# Nanobody design against an ASCH domain-containing protein

The starting design is a 114-residue nanobody that meets an ASCH domain-containing protein with all three CDR loops and a little framework.

Target: MKALTVKQPWALAIILDGKDVENRSRPTKYRGQLYIHAGKGWAPEGSDTVFQLTGVHYSTGSLAHGMVIGTVDLIDCHHASECADWAETGSACSEWALADQWHWILTNPRALACPFPEKGKLGLWNLAEVP

Starting nanobody: QVQLVESGGGLVQAEGSLRLSCLVSGDSFDLFAVGWYRQAPGKQREFVARIISFAPDVYADSVRGRFTISKDNSKKTLYLQMGSLQPEDTAVYYCRLTEEGTYWGQGTQVTVSS

Predicted starting complex, target first:
């Protein structure tokens, strides 16, 4: 089973707030189910960005850390340079997409009924077992 | 198949109170990632309140202190207690569940008269 470690509040935004693009410095060929692991870090601009896009305010440090919290389907991956024409539209494939990043396209978010602790790893990693 | 049915909406005078309910039917599970949204005429749907099992309850700034979200897992029901209602709270209120998919109710109309 494949997993991805994501800083809060991005991890929760993916599961609950419609964040359908994860921005990464590297691509992946993997497609399919992806477990979202909430890492121990907090993205510095995360609270403000989520609030601007969704109206949901997460206080820094208020969310689960070191836990698998949900799943998505990873359905596409492309570089921002292959995205929509930024000059014509002012936006890429999503309001969540950033310039000069690989856009990992996520759909079908599902929250786990029983989130469980797990150590995070860099990049795409293998989750050995789900309790 | 999961279905969400909102009830408890209606017409209420300003400063009044109302309690909304959302009954979840379908596969058995606890209400661990559930919330309320609303859509006023001519506006986009906006967040109101949310319960998540691994974090504190979250409220939009516009309703904090006036609305209270709660749940009863034994009845598979989500509640929104709305107090100190104002005309700007007039909207269709939707419940939402994120579990084995994202599910929305059909909505219940709340109208607050001045």
């Amino acid at each position: 089973m494949k997993a991805l470690t994501v800083k809060q509040p991005w991890a929760l935004a993916i599961i609950l707030d419609g964040k359908d693009v994860e921005n990464r410095s590297r691509p992946t060929k993997y497609r399919g189910q992806l477990y979202i692991h909430a890492g121990k870090g907090w993205a510095p601009e995360g609270s403000d960005t989520v609030f601007q896009l969704t109206g949901v305010h997460y206080s820094t440090g208020s969310l689960a850390h070191g836990m698998v919290i949900g799943t998505v389907d990873l359905i596409d991956c492309h570089h921002a340079s292959e995205c929509a024409d930024w000059a014509e539209t002012g936006s890429a494939c999503s309001e969540w997409a950033l310039a000069d990043q690989w856009h990992w396209i996520l759909t079908n978010p599902r929250a786990l009924a029983c989130p469980f602790p797990e150590k995070g790893k860099l990049g795409l990693w293998n989750l050995a077992e789900v309790p | 198949q999961v279905q969400l049915v909102e009830s408890g909406g209606g017409l209420v005078q300003a400063e009044g109170s109302l309690r909304l309910s959302c009954l979840v039917s379908g596969d058995s599970f606890d209400l661990f990632a559930v919330g309320w949204y609303r859509q006023a005429p001519g506006k986009q749907r906006e967040f109101v309140a949310r319960i998540i099992s691994f974090a504190p309850d979250v409220y939009a700034d516009s309703v904090r202190g006036r609305f209270t979200i709660s749940k009863d897992n034994s009845k598979k029901t989500l509640y929104l207690q709305m107090g100190s209602l104002q005309p700007e709270d007039t909207a269709v209120y939707y419940c939402r569940l994120t579990e084995e998919g994202t599910y929305w109710g059909q909505g219940t109309q709340v109208t607050v008269s001045s």

Numbering runs sequentially along each chain, not by an antibody scheme. All structures and outcomes here are computed and may not reflect real binding.

The binder's Phe32 (CDR1) lies against target loop residues Ala111, Leu112 and Ala113. In CDR2, its Arg50 pairs with target Asp17, while its Phe54 covers a hydrophobic patch. Binder Arg50, Ile52, Arg96 and Thr98 gather around helical Leu16 of the target.

Each candidate makes substitutions in the baseline, the best binder so far.

## Candidate 1

Arginine 50 goes to histidine and glutamate 100 (CDR3) to glutamine. Arg50 touches target Leu16, salt-bridges Asp17 and hydrogen-bonds to Tyr58; Glu100 grazes target Arg110. Predicted affinity worsens sharply, and no reliable pose emerges. Shorter, mostly neutral histidine probably cannot keep the salt bridge, though the two effects are not separated.

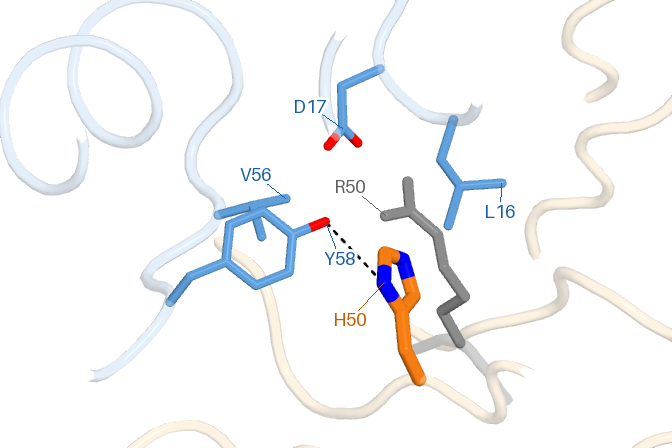
Arginine 50 to histidine beside target Leu16, Asp17, Val56 and Tyr58, with the old side chain gray, the new one orange and target residues blue. Throughout, dashed lines are the polar contacts of just the one model drawn; some don't hold up in repeat predictions, and the text doesn't count them.

## Candidate 2

Phenylalanine 32 goes to leucine and proline 56 (CDR2) to lysine. Phe32 rests on target residues 111–113, and Pro56 brushes target Ser62. The modelled consequence is that binding worsens. Placement becomes uncertain; a smaller side chain at 32 or a loop loosened by losing proline could be responsible.

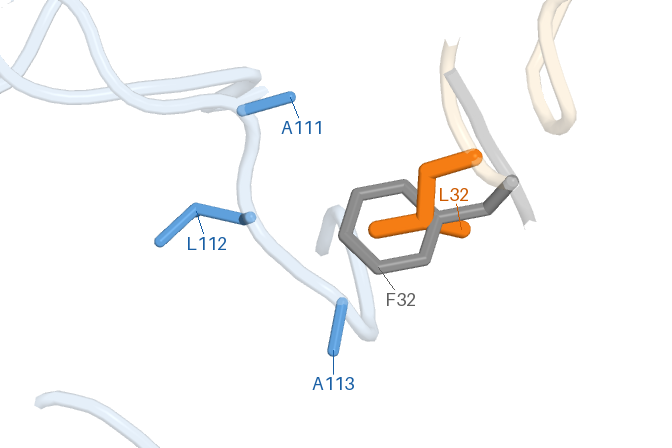
Phenylalanine 32 to leucine near target Ala111, Leu112 and Ala113.

## Candidate 3

Phenylalanine 32 to leucine now comes with valine 58 to glutamine. Phe32 lies along target residues 111–113, and Val58 (CDR2) meets the target's Tyr58. Swapped into the baseline, the pair impairs predicted binding. No dependable pose results. Both nonpolar contacts may suffer, but neither substitution is tested alone.

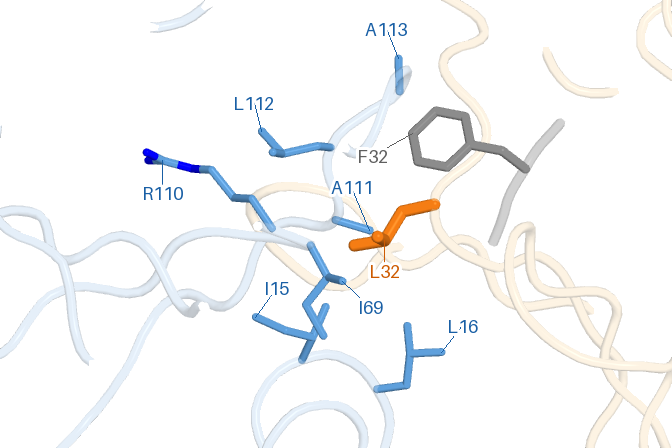
Phenylalanine 32 to leucine, overlaid on the earlier pose, near target Leu16, Ile69 and Ala111–Ala113.

## Candidate 4

Phenylalanine 32 to asparagine alone replaces the ring lying on target residues 111–113. On this prediction, binding would be much weaker. The binder has no clear placement, suggesting that a small polar amide suits this nonpolar surface poorly.

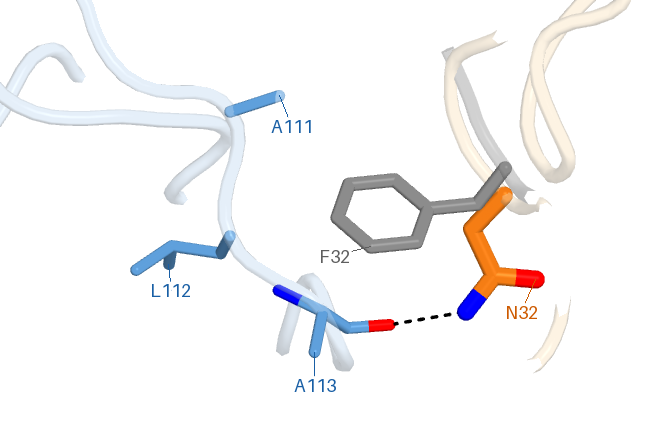
Phenylalanine 32 to asparagine near target Ala111, Leu112 and Ala113.

## Candidate 5

Arginine 50 to tyrosine replaces the side chain contacting target Leu16, Asp17 and Tyr58. This pushes computed binding steeply downward, and the pose is unresolved. Like histidine, tyrosine lacks a long, positively charged arm, which the target's Asp17 appears to need.

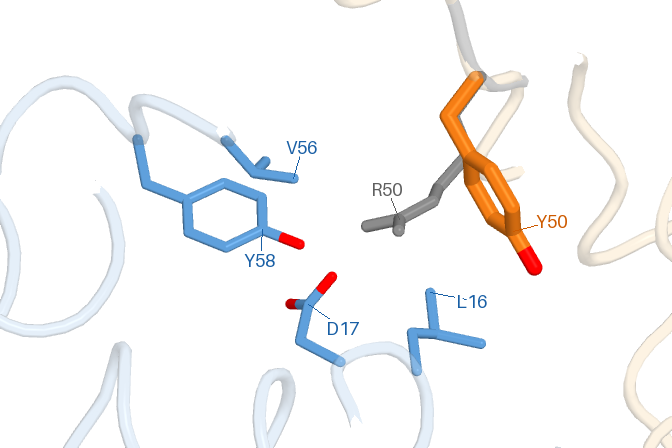
Arginine 50 to tyrosine, overlaid on the earlier pose, near target Leu16, Asp17, Val56 and Tyr58.

## Candidate 6

In CDR2, serine 53 goes to phenylalanine and phenylalanine 54 to isoleucine. Ser53 skims target Pro115, while Phe54 covers target Leu12, Ala64, Ile69 and Pro115. Predicted affinity falls heavily. With no trustworthy pose, crowding at 53 and poorer coverage at 54 both remain possible causes.

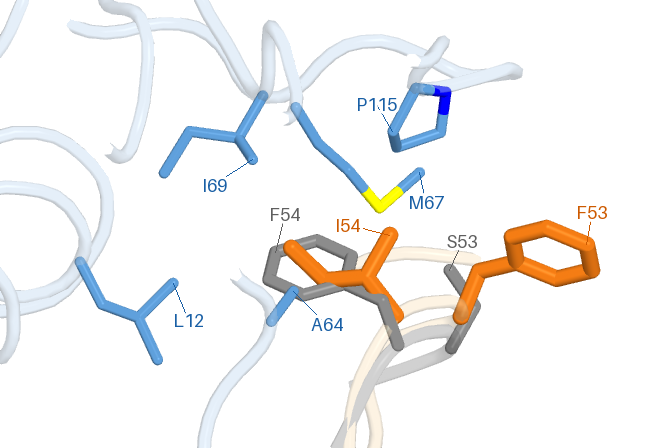
Serine 53 to phenylalanine and phenylalanine 54 to isoleucine near target Leu12, Ala64, Met67, Ile69 and Pro115.

## Candidate 7

Leucine 31 to valine alters a CDR1 residue with no lasting target contact. Modelled binding improves greatly, and this becomes the baseline.

Val31 makes no steady contact either, so direct packing does not explain the gain. However, binder Glu100 gains a backbone-to-backbone hydrogen bond with target Ala111, and binder Phe32 now reaches target Leu12, Ile15, Leu16, Ile69, Ala111 and Pro115. The smaller, branched valine may help CDR1 settle differently.

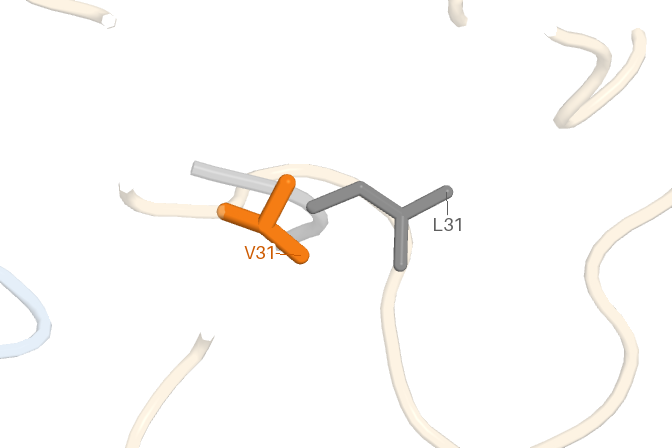
Leucine 31 to valine, with no target residue close enough to draw.

## Candidate 8

Phenylalanine 32 to leucine and valine 58 to glutamine return on the new baseline. Phe32 now occupies that broader hydrophobic patch, and Val58 still meets target Tyr58. The pair severely impairs predicted binding and leaves the pose uncertain. Reduced nonpolar packing at either position could contribute.

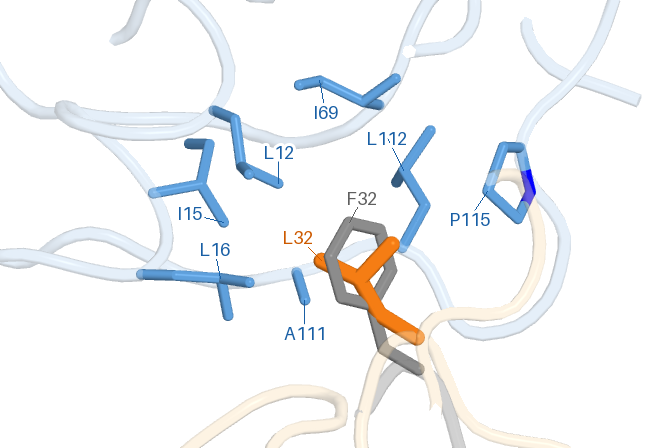
Phenylalanine 32 to leucine near target Leu12, Ile15, Leu16, Ile69, Ala111 and Pro115.

## Candidate 9

Alanine 55 to leucine enlarges a CDR2 residue that lightly touches target Ser62 and Leu63. Binding is expected to be far weaker. Yet Leu55 packs against target Leu63, and binder Glu99 gains a backbone hydrogen bond with target Ala111. These contacts do not explain the loss; the extra bulk may strain CDR2.

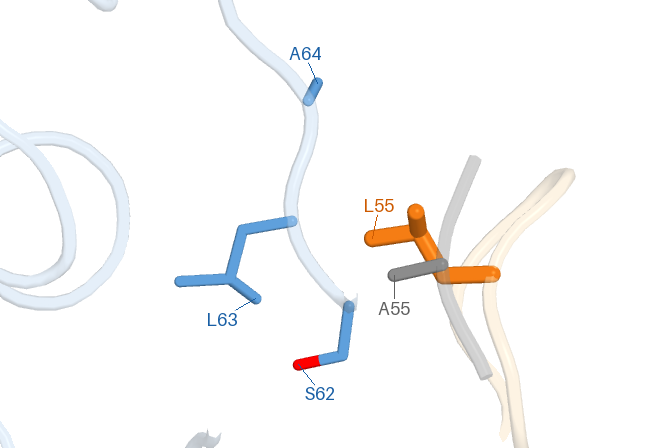
Alanine 55 to leucine near target Ser62, Leu63 and Ala64.

## Candidate 10

Isoleucine 52 goes to phenylalanine, phenylalanine 54 to leucine and glutamate 99 (CDR3) to threonine. Ile52 grazes target Leu12, Leu16 and Tyr58; Phe54 rests on target Leu12, Ala64 and Pro115; Glu99 brushes target Ala111. Together they drive predicted binding far downward, with no settled pose. Moving the ring from 54 to 52 may spoil the fit, but no substitution is isolated.

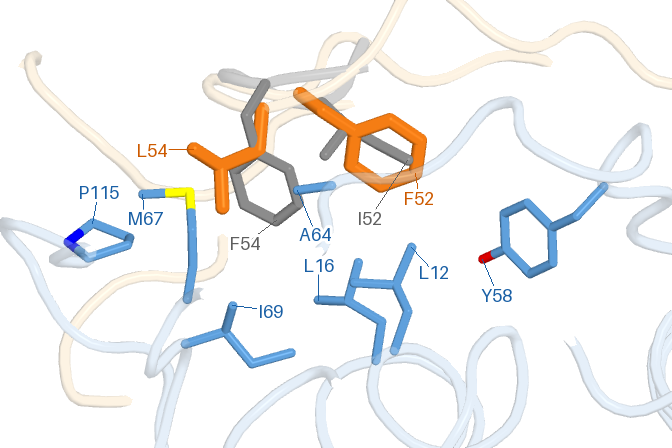
Isoleucine 52 to phenylalanine and phenylalanine 54 to leucine near target Leu12, Leu16, Tyr58, Ala64 and Pro115.

## Candidate 11

Phenylalanine 32 goes to tryptophan, phenylalanine 54 to leucine and glutamate 99 to phenylalanine. The two original rings share target Leu12 and Pro115, while Glu99 skims target Ala111. Computed affinity worsens markedly.

Trp32 keeps most of the old contacts and hydrogen-bonds to the target's Leu112 backbone, and Phe99 meets target Ala113. Leu54 loses target Leu12, which may matter, though the contacts do not settle the cause.

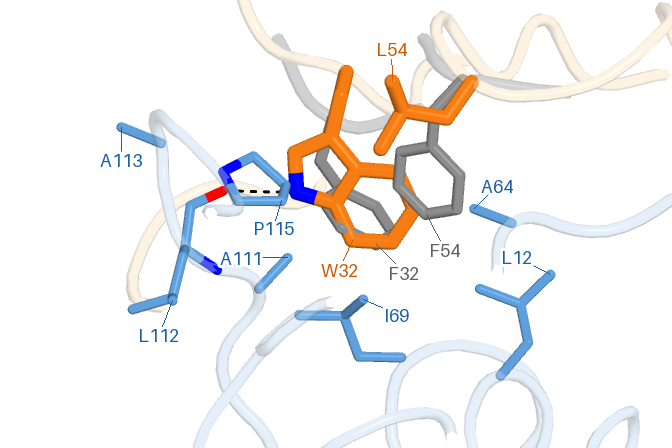
Phenylalanine 32 to tryptophan and phenylalanine 54 to leucine near target Leu12, Ala64, Ile69, Leu112 and Pro115.

## Candidate 12

In CDR3, threonine 98 goes to tryptophan and glutamate 100 to glycine. Thr98 touches target Leu16, and the Glu100 backbone bonds to that of target Ala111. Predicted binding improves, and both substitutions enter the baseline.

Trp98 and Gly100 keep those contacts, although binder Arg96 loses its hydrogen bond to the target's Leu16 backbone. The indole may cover that leucine better, or glycine may ease the loop's fit.

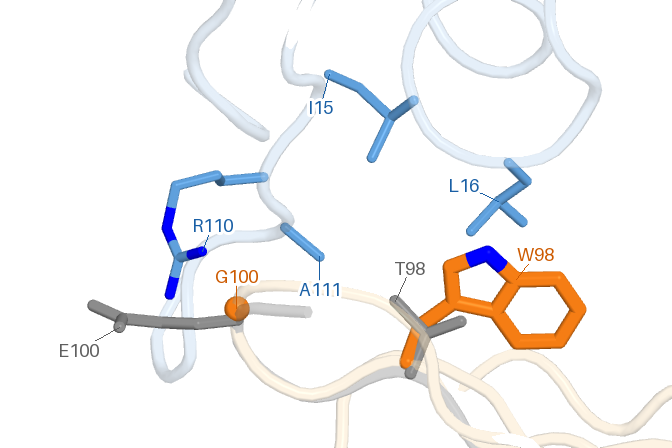
Threonine 98 to tryptophan and glutamate 100 to glycine near target Ile15, Leu16, Arg110 and Ala111.

## Candidate 13

Phenylalanine 32 goes to leucine, arginine 50 to lysine and serine 53 to lysine. Phe32 contacts target Leu12, Leu16, Ile69, Ala111 and Pro115; Arg50 engages target Leu16, Asp17 and Tyr58; Ser53 has no steady partner. The trio boosts modelled binding and is carried forward.

Lys50 keeps the salt bridge and hydrogen bond, now packing against target Val56 and Tyr58. Lys53 hydrogen-bonds to the target's Ala113 backbone. Binder Phe54 gains target Met67, and binder Trp98 bonds to the target's Leu16 backbone. Leu32 retains only target Ala111 and Pro115, so, given its earlier showings, it may simply be tolerated in this company.

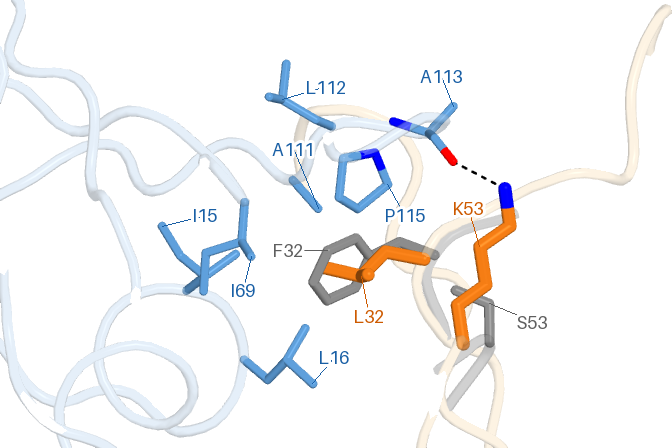
Phenylalanine 32 to leucine and serine 53 to lysine near target Leu16, Ala111, Ala113 and Pro115.

## Candidate 14

Lysine 53 goes to tryptophan, valine 58 to glutamine and glycine 100 to aspartate. The old residues contact target Ala113, Tyr58 and Ala111, respectively. On this prediction, binding would be much weaker.

Trp53 trades the hydrogen bond for packing against target Pro115. Gln58 touches target Val56 and Tyr58, and Asp100 keeps its backbone bond while meeting target Arg110. The lost bond or a polar group at 58 could outweigh the added contacts.

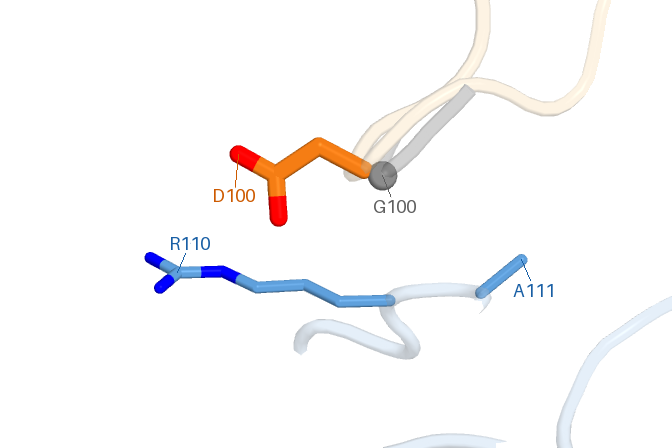
Glycine 100 to aspartate near target Arg110 and Ala111.

## Candidate 15

Lysine 50 goes to arginine, alanine 55 to leucine and glycine 100 to alanine. Lys50 engages target Asp17, Val56 and Tyr58; Ala55 brushes target Ser62 and Leu63; Gly100 bonds to target Ala111. Predicted binding drops steeply.

Arg50 keeps both polar contacts and Leu55 meets target Leu63 and Ala64, but Ala100 loses the backbone bond. Binder Ile52 loses target Leu12 and Tyr58, and binder Phe54 loses target Met67. Leu55, unfavorable alone, is a plausible contributor.

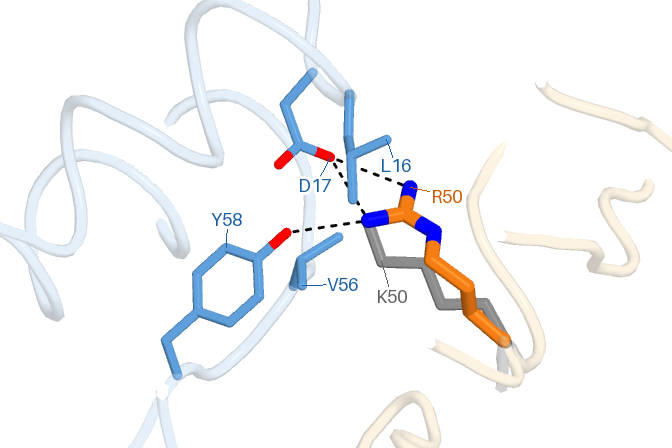
Lysine 50 to arginine near target Leu16, Asp17, Val56 and Tyr58.

## What the target wants

The best design is candidate 13, predicted to bind far better than the start, with a confidently modelled interface. It carries Val31, Leu32, Lys50, Lys53, Trp98 and Gly100.

Final nanobody: QVQLVESGGGLVQAEGSLRLSCLVSGDSFDVLAVGWYRQAPGKQREFVAKIIKFAPDVYADSVRGRFTISKDNSKKTLYLQMGSLQPEDTAVYYCRLWEGGTYWGQGTQVTVSS

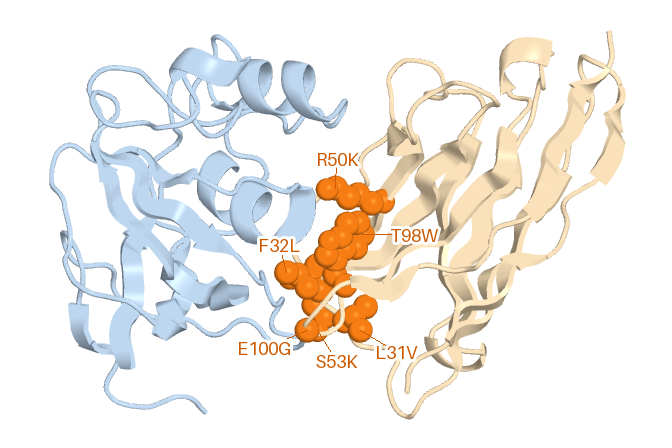
The final complex, with the target pale blue, the binder pale orange and side chains that differ from the start as orange spheres.

The predictions favor a long, positive side chain at binder position 50, facing target Asp17 and Tyr58. They favor nonpolar cover for target Leu16 from binder Ala33, Ile52 and Trp98, and for target Pro115 from binder positions 32 and 54. Valine at 31 helps, apparently indirectly. Binder Lys53 and Gly100 hydrogen-bond to the target's backbone at Ala113 and Ala111, though their benefits are not isolated.

The clearest things to avoid are asparagine at binder position 32, tyrosine at 50 and leucine at 55. Replacing binder Phe54, or putting an aromatic at 53 or glutamine at 58, also accompanies predicted losses, but only in combination with other substitutions.